Q: What surface does this 94-residue minibinder cover?

A: A sheet face, an edge strand and nearby loops of a cupin domain-containing protein from Massilia.

Q: Here is the target: MSTSLEPSAPHLRAEPIAVPDPGVELFAYPEVAGFPGGFQYFEVQPGAETPLDRHASLEVWTIQAGAGELYFADAWHPLKAGDCVHFPALEPHRMRNSGAQPMRIFALWWRSEHAAL

And the starting binder: SNKAEIFKSRRELYEFLKENYSSKTLVFFIMKFIIANGVQLNPNLTKEELKEMLEDLEEDIKDIKKEEETEQSKMALEMAQDLYKQVKEEYDKQ

Structure prediction before any mutation:
């Protein structure tokens, strides 16, 4: 008998969100009561890029699969599976997948610490 | 800093968050969701990484218990203990 046991974290079901960007798929998780933010994951297919994004919320990413480049501070920086990123407020950023495999990213964002838990 | 930062592991991110955010509850909440999604959405954590997280959490829990008991420290303690339980359960499965 084989069981795939999840961690004790809440059961989360992500729902697709329509985005206009070719090769980018976005999935959002339900709102978590008491948390002043949200989380989602997205996939960036080979050759695709996310839009340049900039927001007041703080954000972290974990790279689940694939490899590509992250644009910030006027330069492209390599990313690969296992890497994590922290974005301060208002840091413009953009992801591109120059590789041959899909890139999958988990993202969690929150409002500033003054408004947080 | 006004720049994004890249870390090569969840442990490095955890240390950064602890040094840069005063709310322990926020930091534990962030790490709870990052780790919880590792089985389904994030790369699998190795047993070694899980052990390192347990050791860090044990120390952080010990430090919180030394603090004066406030509503904030009680919430941080509860969150840290919940996170410990999650990581321990995954560690024991491997």
């Amino acid at each position: 008998m084989s069981t795939s046991l999840e961690p004790s974290a809440p059961h989360l079901r992500a729902e697709p969100i329509a985005v206009p960007d070719p090769g980018v798929e976005l999935f959002a998780y339900p709102e978590v009561a008491g948390f002043p933010g949200g989380f989602q994951y997205f996939e960036v297919q080979p050759g695709a890029e996310t839009p340049l994004d900039r927001h007041a919320s703080l954000e972290v990413w974990t790279i689940q699969a694939g490899a590509g480049e992250l644009y910030f501070a006027d330069a492209w920086h390599p990313l690969k599976a296992g890497d994590c990123v922290h974005f301060p407020a208002l840091e413009p950023h953009r992801m591109r997948n120059s590789g041959a495999q899909p890139m999958r990213i988990f993202a969690l964002w929150w409002r500033s610490e003054h408004a947080a838990l | 800093s006004n720049k994004a930062e890249i870390f090569k592991s969840r442990r490095e991110l955890y240390e950064f968050l602890k040094e840069n955010y005063s709310s322990k509850t926020l930091v534990f909440f962030i790490m709870k969701f990052i780790i919880a999604n590792g089985v389904q959405l994030n790369p699998n954590l190795t047993k070694e990484e899980l052990k390192e997280m347990l050791e860090d959490l044990e120390e952080d829990i010990k430090d919180i218990k030394k603090e004066e008991e406030t509503e904030q420290s009680k919430m941080a303690l509860e969150m840290a203990q919940d996170l410990y339980k999650q990581v321990k359960e995954e560690y024991d499965k491997q």

What kind of evidence is there?

A: Structures and binding changes alike are predicted, not measured.

Q: Binder Ala36, in helix 2, touches target Ala9. Does the A36Y variant bind more tightly than the start?

A: No, it is predicted to bind about as tightly. Tyrosine reaches target Leu12 instead, apparently an even trade. The start remains the running best.

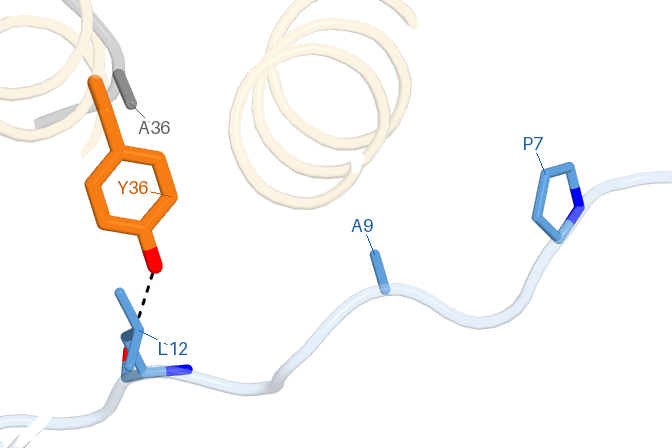
A36Y near target Pro7, Ala9 and Leu12, with the old side chain gray, the new orange and target residues blue. Throughout, dashed lines are the polar contacts of just the one model drawn; some don't hold up in repeat predictions, and the text doesn't count them.

Q: Binder Ser9 grazes target Gly82 and Cys84, binder Leu26 touches target Trp110, and binder Lys93 has no steady partner. Does S9Y/L26F/K93L cost anything?

A: Yes, predicted binding falls. Binder Phe26 adds target Phe35, but the pose shifts and binder Ala4 loses its hydrogen bond to target Glu91. No single mutation can be blamed.

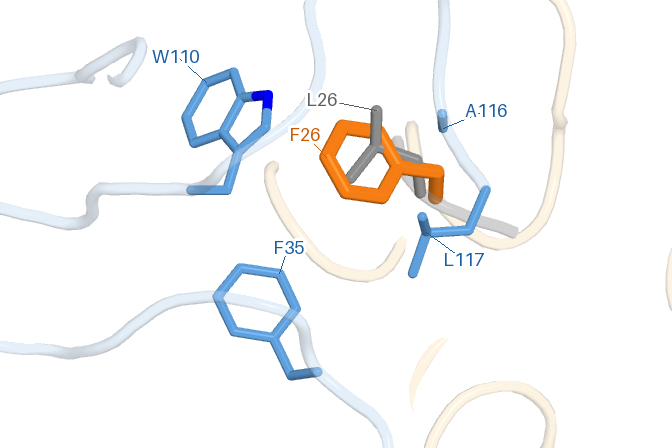
L26F beside target Phe35 and Trp110.

Q: Consider N2M, at a loop position brushing target Pro88 and Glu91. Does it raise, lower or preserve binding?

A: Preserves it, by prediction. Methionine stays just as peripheral and is not kept.

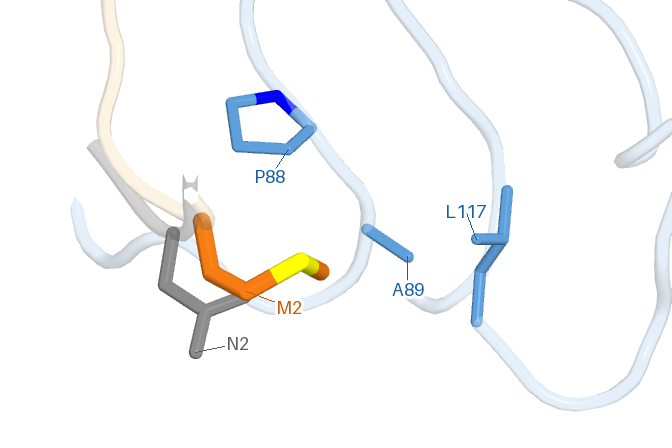
N2M near target Pro88 and Ala89.

Q: N2R/F16I/Q86L also changes binder Phe16, against target His86, and binder Gln86, grazing target Ser8. Gain or loss?

A: A large predicted loss. The pose moves, and binder positions 16 and 86 lose contact. Removing the ring against histidine is a plausible cause, though not isolated.

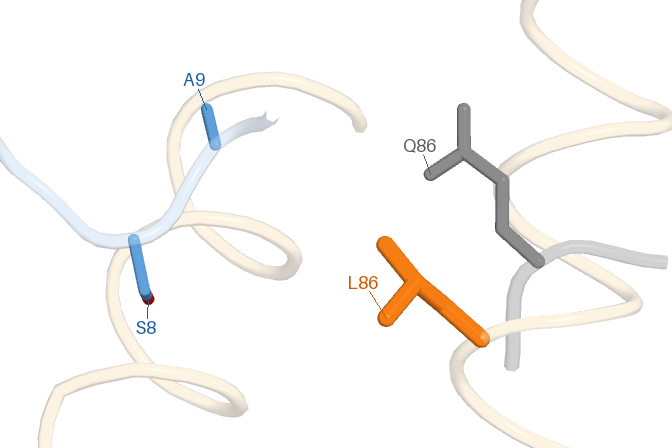
Q86L with target Ser8 and Ala9.

Q: Binder Lys8 forms a salt bridge with target Asp83, and binder Leu13 touches target Cys84. Would N2K/K8R/L13I bind less well than the running best?

A: No, about as well in the model, and it is not kept. Arginine retains the bridge and bonds to target Pro78's backbone, while isoleucine scarcely reaches Cys84. Gains and losses may cancel.

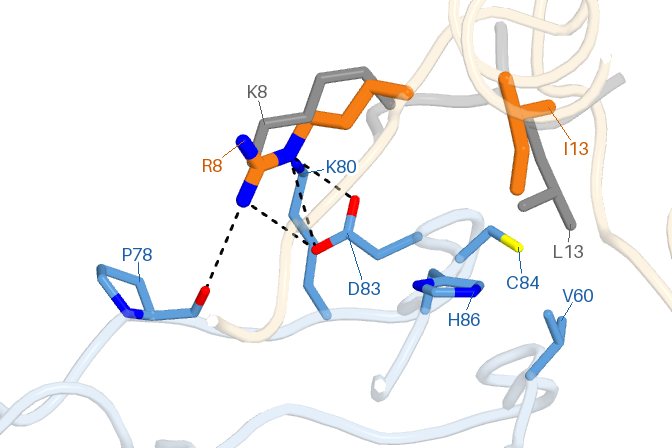
K8R/L13I with target Pro78, Lys80, Asp83 and Cys84.

Q: Binder Ala4 nestles against target Phe72, Phe87 and Glu91, binder Phe7 pairs backbones with target Cys84, and binder Ser22 is unengaged. Does A4N/F7W/S22Y bind more tightly?

A: No, it is predicted to bind far less tightly. No reliable pose emerges, so contacts cannot explain why.

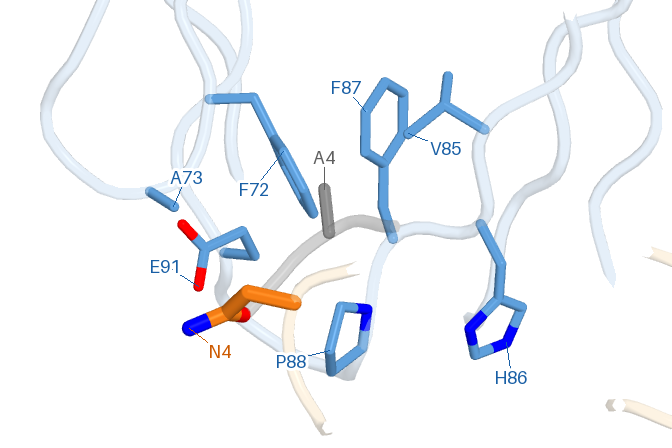
A4N with target Phe72, Phe87 and Glu91.

Q: Does K93R, at a helix 4 position without steady target contact, cost anything?

A: No, predicted binding holds. Arginine finds no partner either, and the start stays ahead of any replacement.

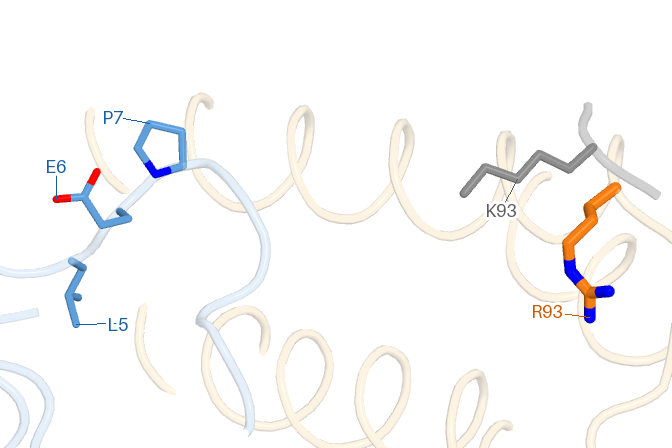
K93R with target Leu5, Glu6 and Pro7.

Q: Consider K32Y/L41F. Binder Lys32, in helix 2, is unengaged, while binder Leu41, in a loop, touches target Tyr41 and Gln64 and hydrogen-bonds to Arg104. What happens to binding?

A: Predicted binding rises, giving a new running best. Phenylalanine rests on target Arg104, tyrosine skims the target's N-terminal loop, and binder Asn37 bonds to target Gln64. Aromatic rings suit arginine's flat, charged group, but either mutation could be responsible.

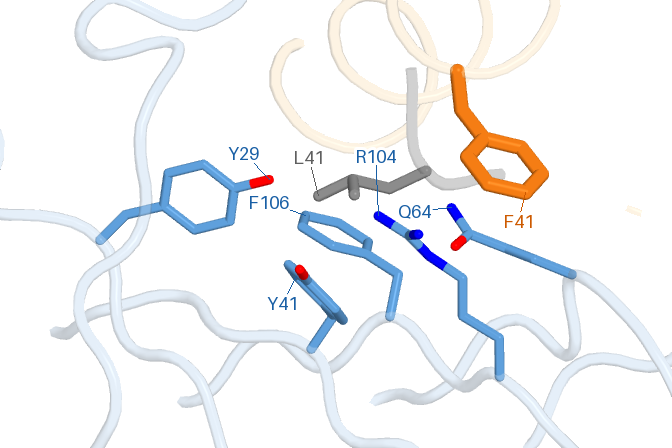
L41F among target Tyr41, Gln64 and Arg104.

Q: Binder Tyr21 hydrogen-bonds to target His86 and leans on Trp110. Is F7M/Y21M, which also alters the strand beside target Cys84, a gain or a loss?

A: A predicted loss. Binder Met7 preserves the strand pairing and adds packing, but Met21 disengages, suggesting that the tyrosine matters.

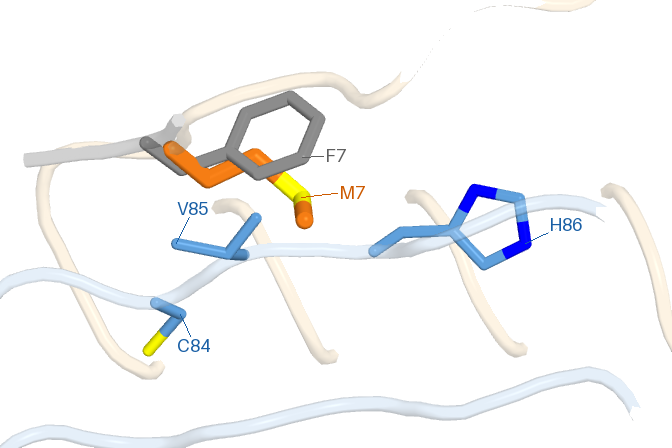
F7M along target Cys84, Val85 and His86.

Q: Binder Val39, in a loop, makes no lasting contact. Would V39F bind less well?

A: No, it is predicted to bind better and becomes the running best. The ring meets target Tyr41, Arg104 and Phe106, probably covering surface that valine cannot reach. The pose shifts, and binder Lys8 loses its salt bridge.

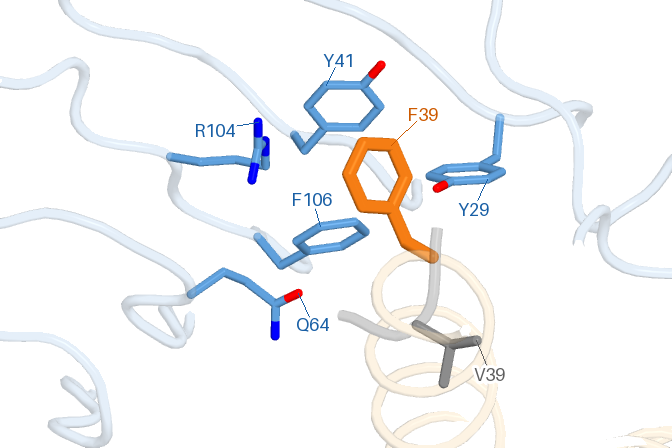
V39F near target Tyr41, Arg104 and Phe106, with the old binder laid onto the new pose.

Q: Binder Ile35 now touches target Leu12, Tyr29 and Phe39. Binder Ser1 is free, and binder Asp82 grazes target Ser8. Does S1W/I35Q/D82H bind more tightly?

A: No, less tightly by prediction. Glutamine and histidine hold no contacts, and tryptophan only brushes target Pro88. A polar residue probably suits that hydrophobic patch less than isoleucine does.

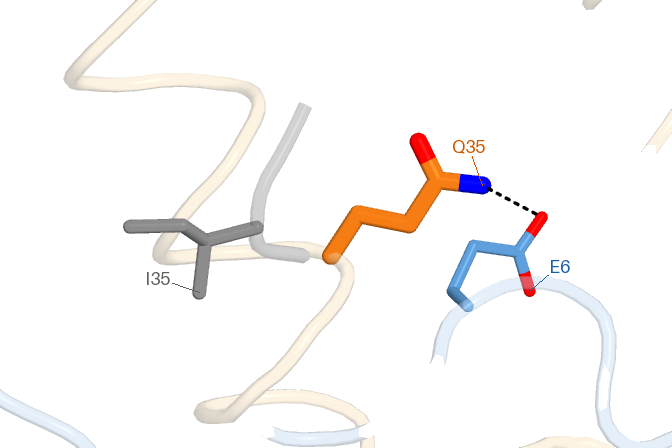
I35Q with target Glu6, the old binder overlaid on the new pose.

Q: Binder Gln40, in a loop, lies against target Gln64. Does Q40L cost anything?

A: No, modelled binding holds, though the mutation is not kept. Leucine merely grazes target His11, perhaps offset by restored polar contacts from binder Ala4 and Lys8.

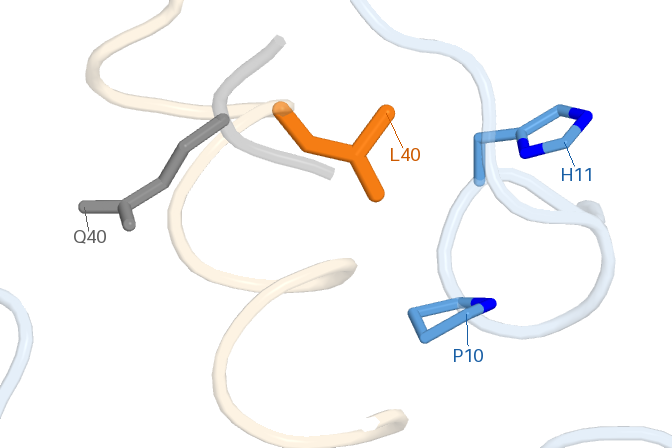
Q40L near target Pro10 and His11, the old binder overlaid on the new pose.

Q: Consider E5L/S9G/F28K. Binder Glu5 pairs backbones with target His86, binder Ser9 remains peripheral, and binder Phe28 touches target Val32, Phe35 and Phe39. Does binding rise, fall or hold?

A: Predicted binding falls sharply. The strand pairing survives, but lysine loses the ring's contacts. Putting charge beside that nonpolar cluster is the likeliest cause.

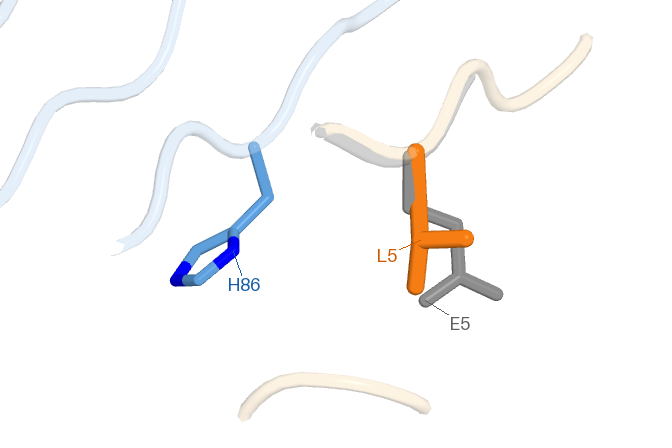
E5L beside target His86.

Q: Y21W/Q40I changes the tyrosine on target His86 and Trp110, and the glutamine on target Gln64. Gain or loss?

A: A large computed loss. In a shifted pose, tryptophan touches target Leu58, Trp110 and Ser112, and isoleucine meets target Leu12. Like methionine at binder position 21, tryptophan forfeits target His86, which may explain both losses, although neither mutation comes alone.

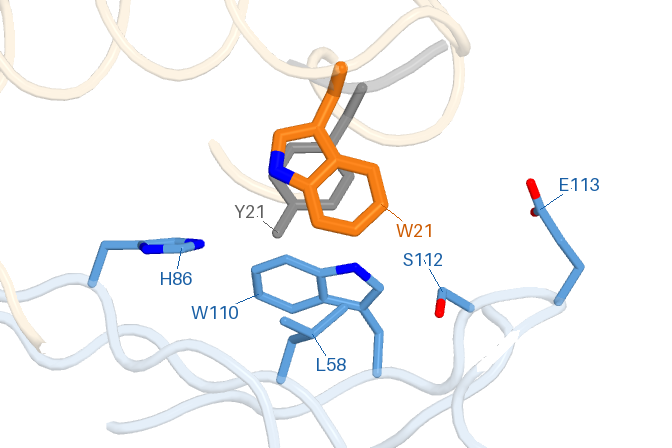
Y21W among target Leu58, His86 and Trp110.

Q: Binder Gly38 is an unengaged loop residue, and binder Gln72 bonds to target Ala33's backbone. Would E5L/G38P/Q72E, repeating that strand mutation, bind less well?

A: No, better by prediction, and all three carry forward. Leucine keeps the backbone pairing, proline brushes target Gln64, and glutamate only skims the Ala33 loop. Binder Ile35 and Phe41 gain target Phe106. Proline may stiffen its loop helpfully, but the credit cannot be divided.

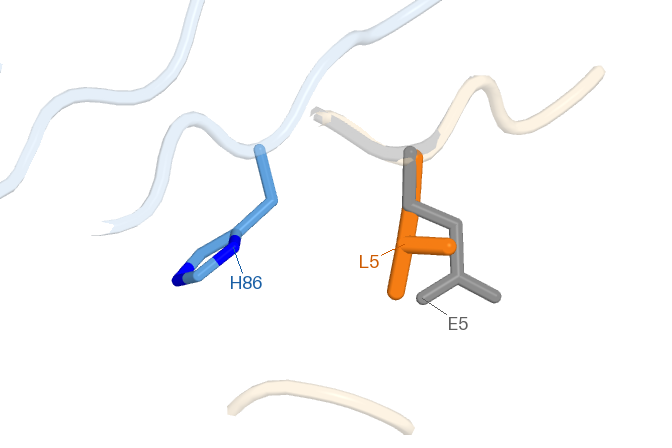
E5L beside target His86.

Q: Binder Tyr32 now sits among target Phe39, Val60, Phe106, Ala107 and Leu108, hydrogen-bonding to Thr62 and the Phe106 backbone. Binder Met79 touches target Ala9. Does Y32L/M79F bind more tightly?

A: No, far less tightly in the model. Phenylalanine reaches target Pro10 and Leu12, but leucine keeps none of tyrosine's contacts, presumably because it lacks the reach and the hydroxyl.

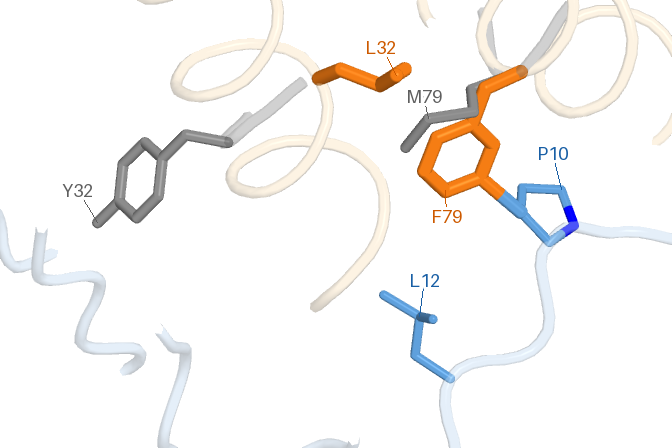
Y32L/M79F with target Pro10 and Leu12, the old binder overlaid on the new pose.

Q: Binder Phe16, in helix 1, rests on target His86. Does F16Y cost anything?

A: No, predicted binding holds. The ring contact persists and the hydroxyl seems to add nothing, so phenylalanine stays.

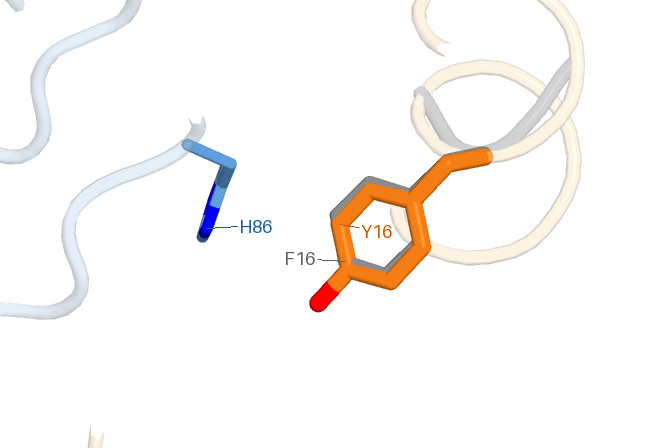
F16Y beside target His86.

Q: Which design is best overall?

A: The one carrying E5L/K32Y/G38P/V39F/L41F/Q72E, predicted to bind far better than the start, with a confidently modelled interface: SNKALIFKSRRELYEFLKENYSSKTLVFFIMYFIIANPFQFNPNLTKEELKEMLEDLEEDIKDIKKEEETEESKMALEMAQDLYKQVKEEYDKQ

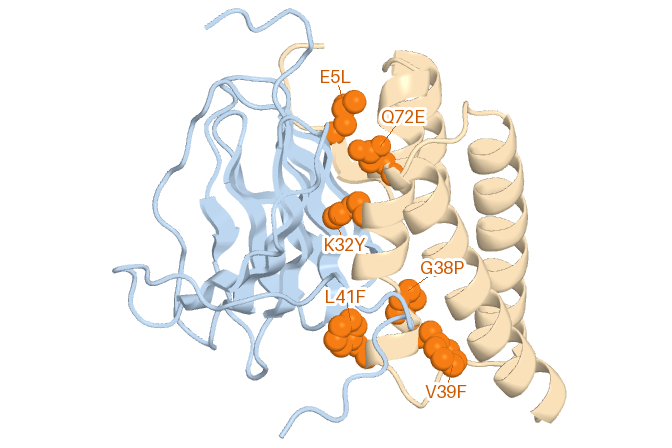
The final complex, with the target pale blue, the binder pale orange and side chains that differ from the start as orange spheres.

Q: What does this target want from a binder?

A: The predictions favor a short strand, with binder positions 5 and 7 pairing with the backbone of target His86 and Cys84. That pairing survives some side-chain changes. Alongside, nonpolar binder Ala4 and Ile6 cover target Phe72. Target His86 appears best served by a ring at binder position 16, either phenylalanine or tyrosine, and a hydrogen-bonding tyrosine at 21.

Across the sheet, they favor binder Tyr32, combining packing with hydrogen bonds, flanked by hydrophobic Phe28, Phe29 and Ile35. The following binder loop fares best with Pro38, Phe39 and Phe41. Of these, only Phe39 shows a predicted benefit on its own, though it is not among the final design's main contacts.

The predictions argue against charge at binder position 28, a polar residue at 35, aliphatic replacements at 16 or 32, and methionine or tryptophan at 21. Each warning is inferred from variants carrying several mutations.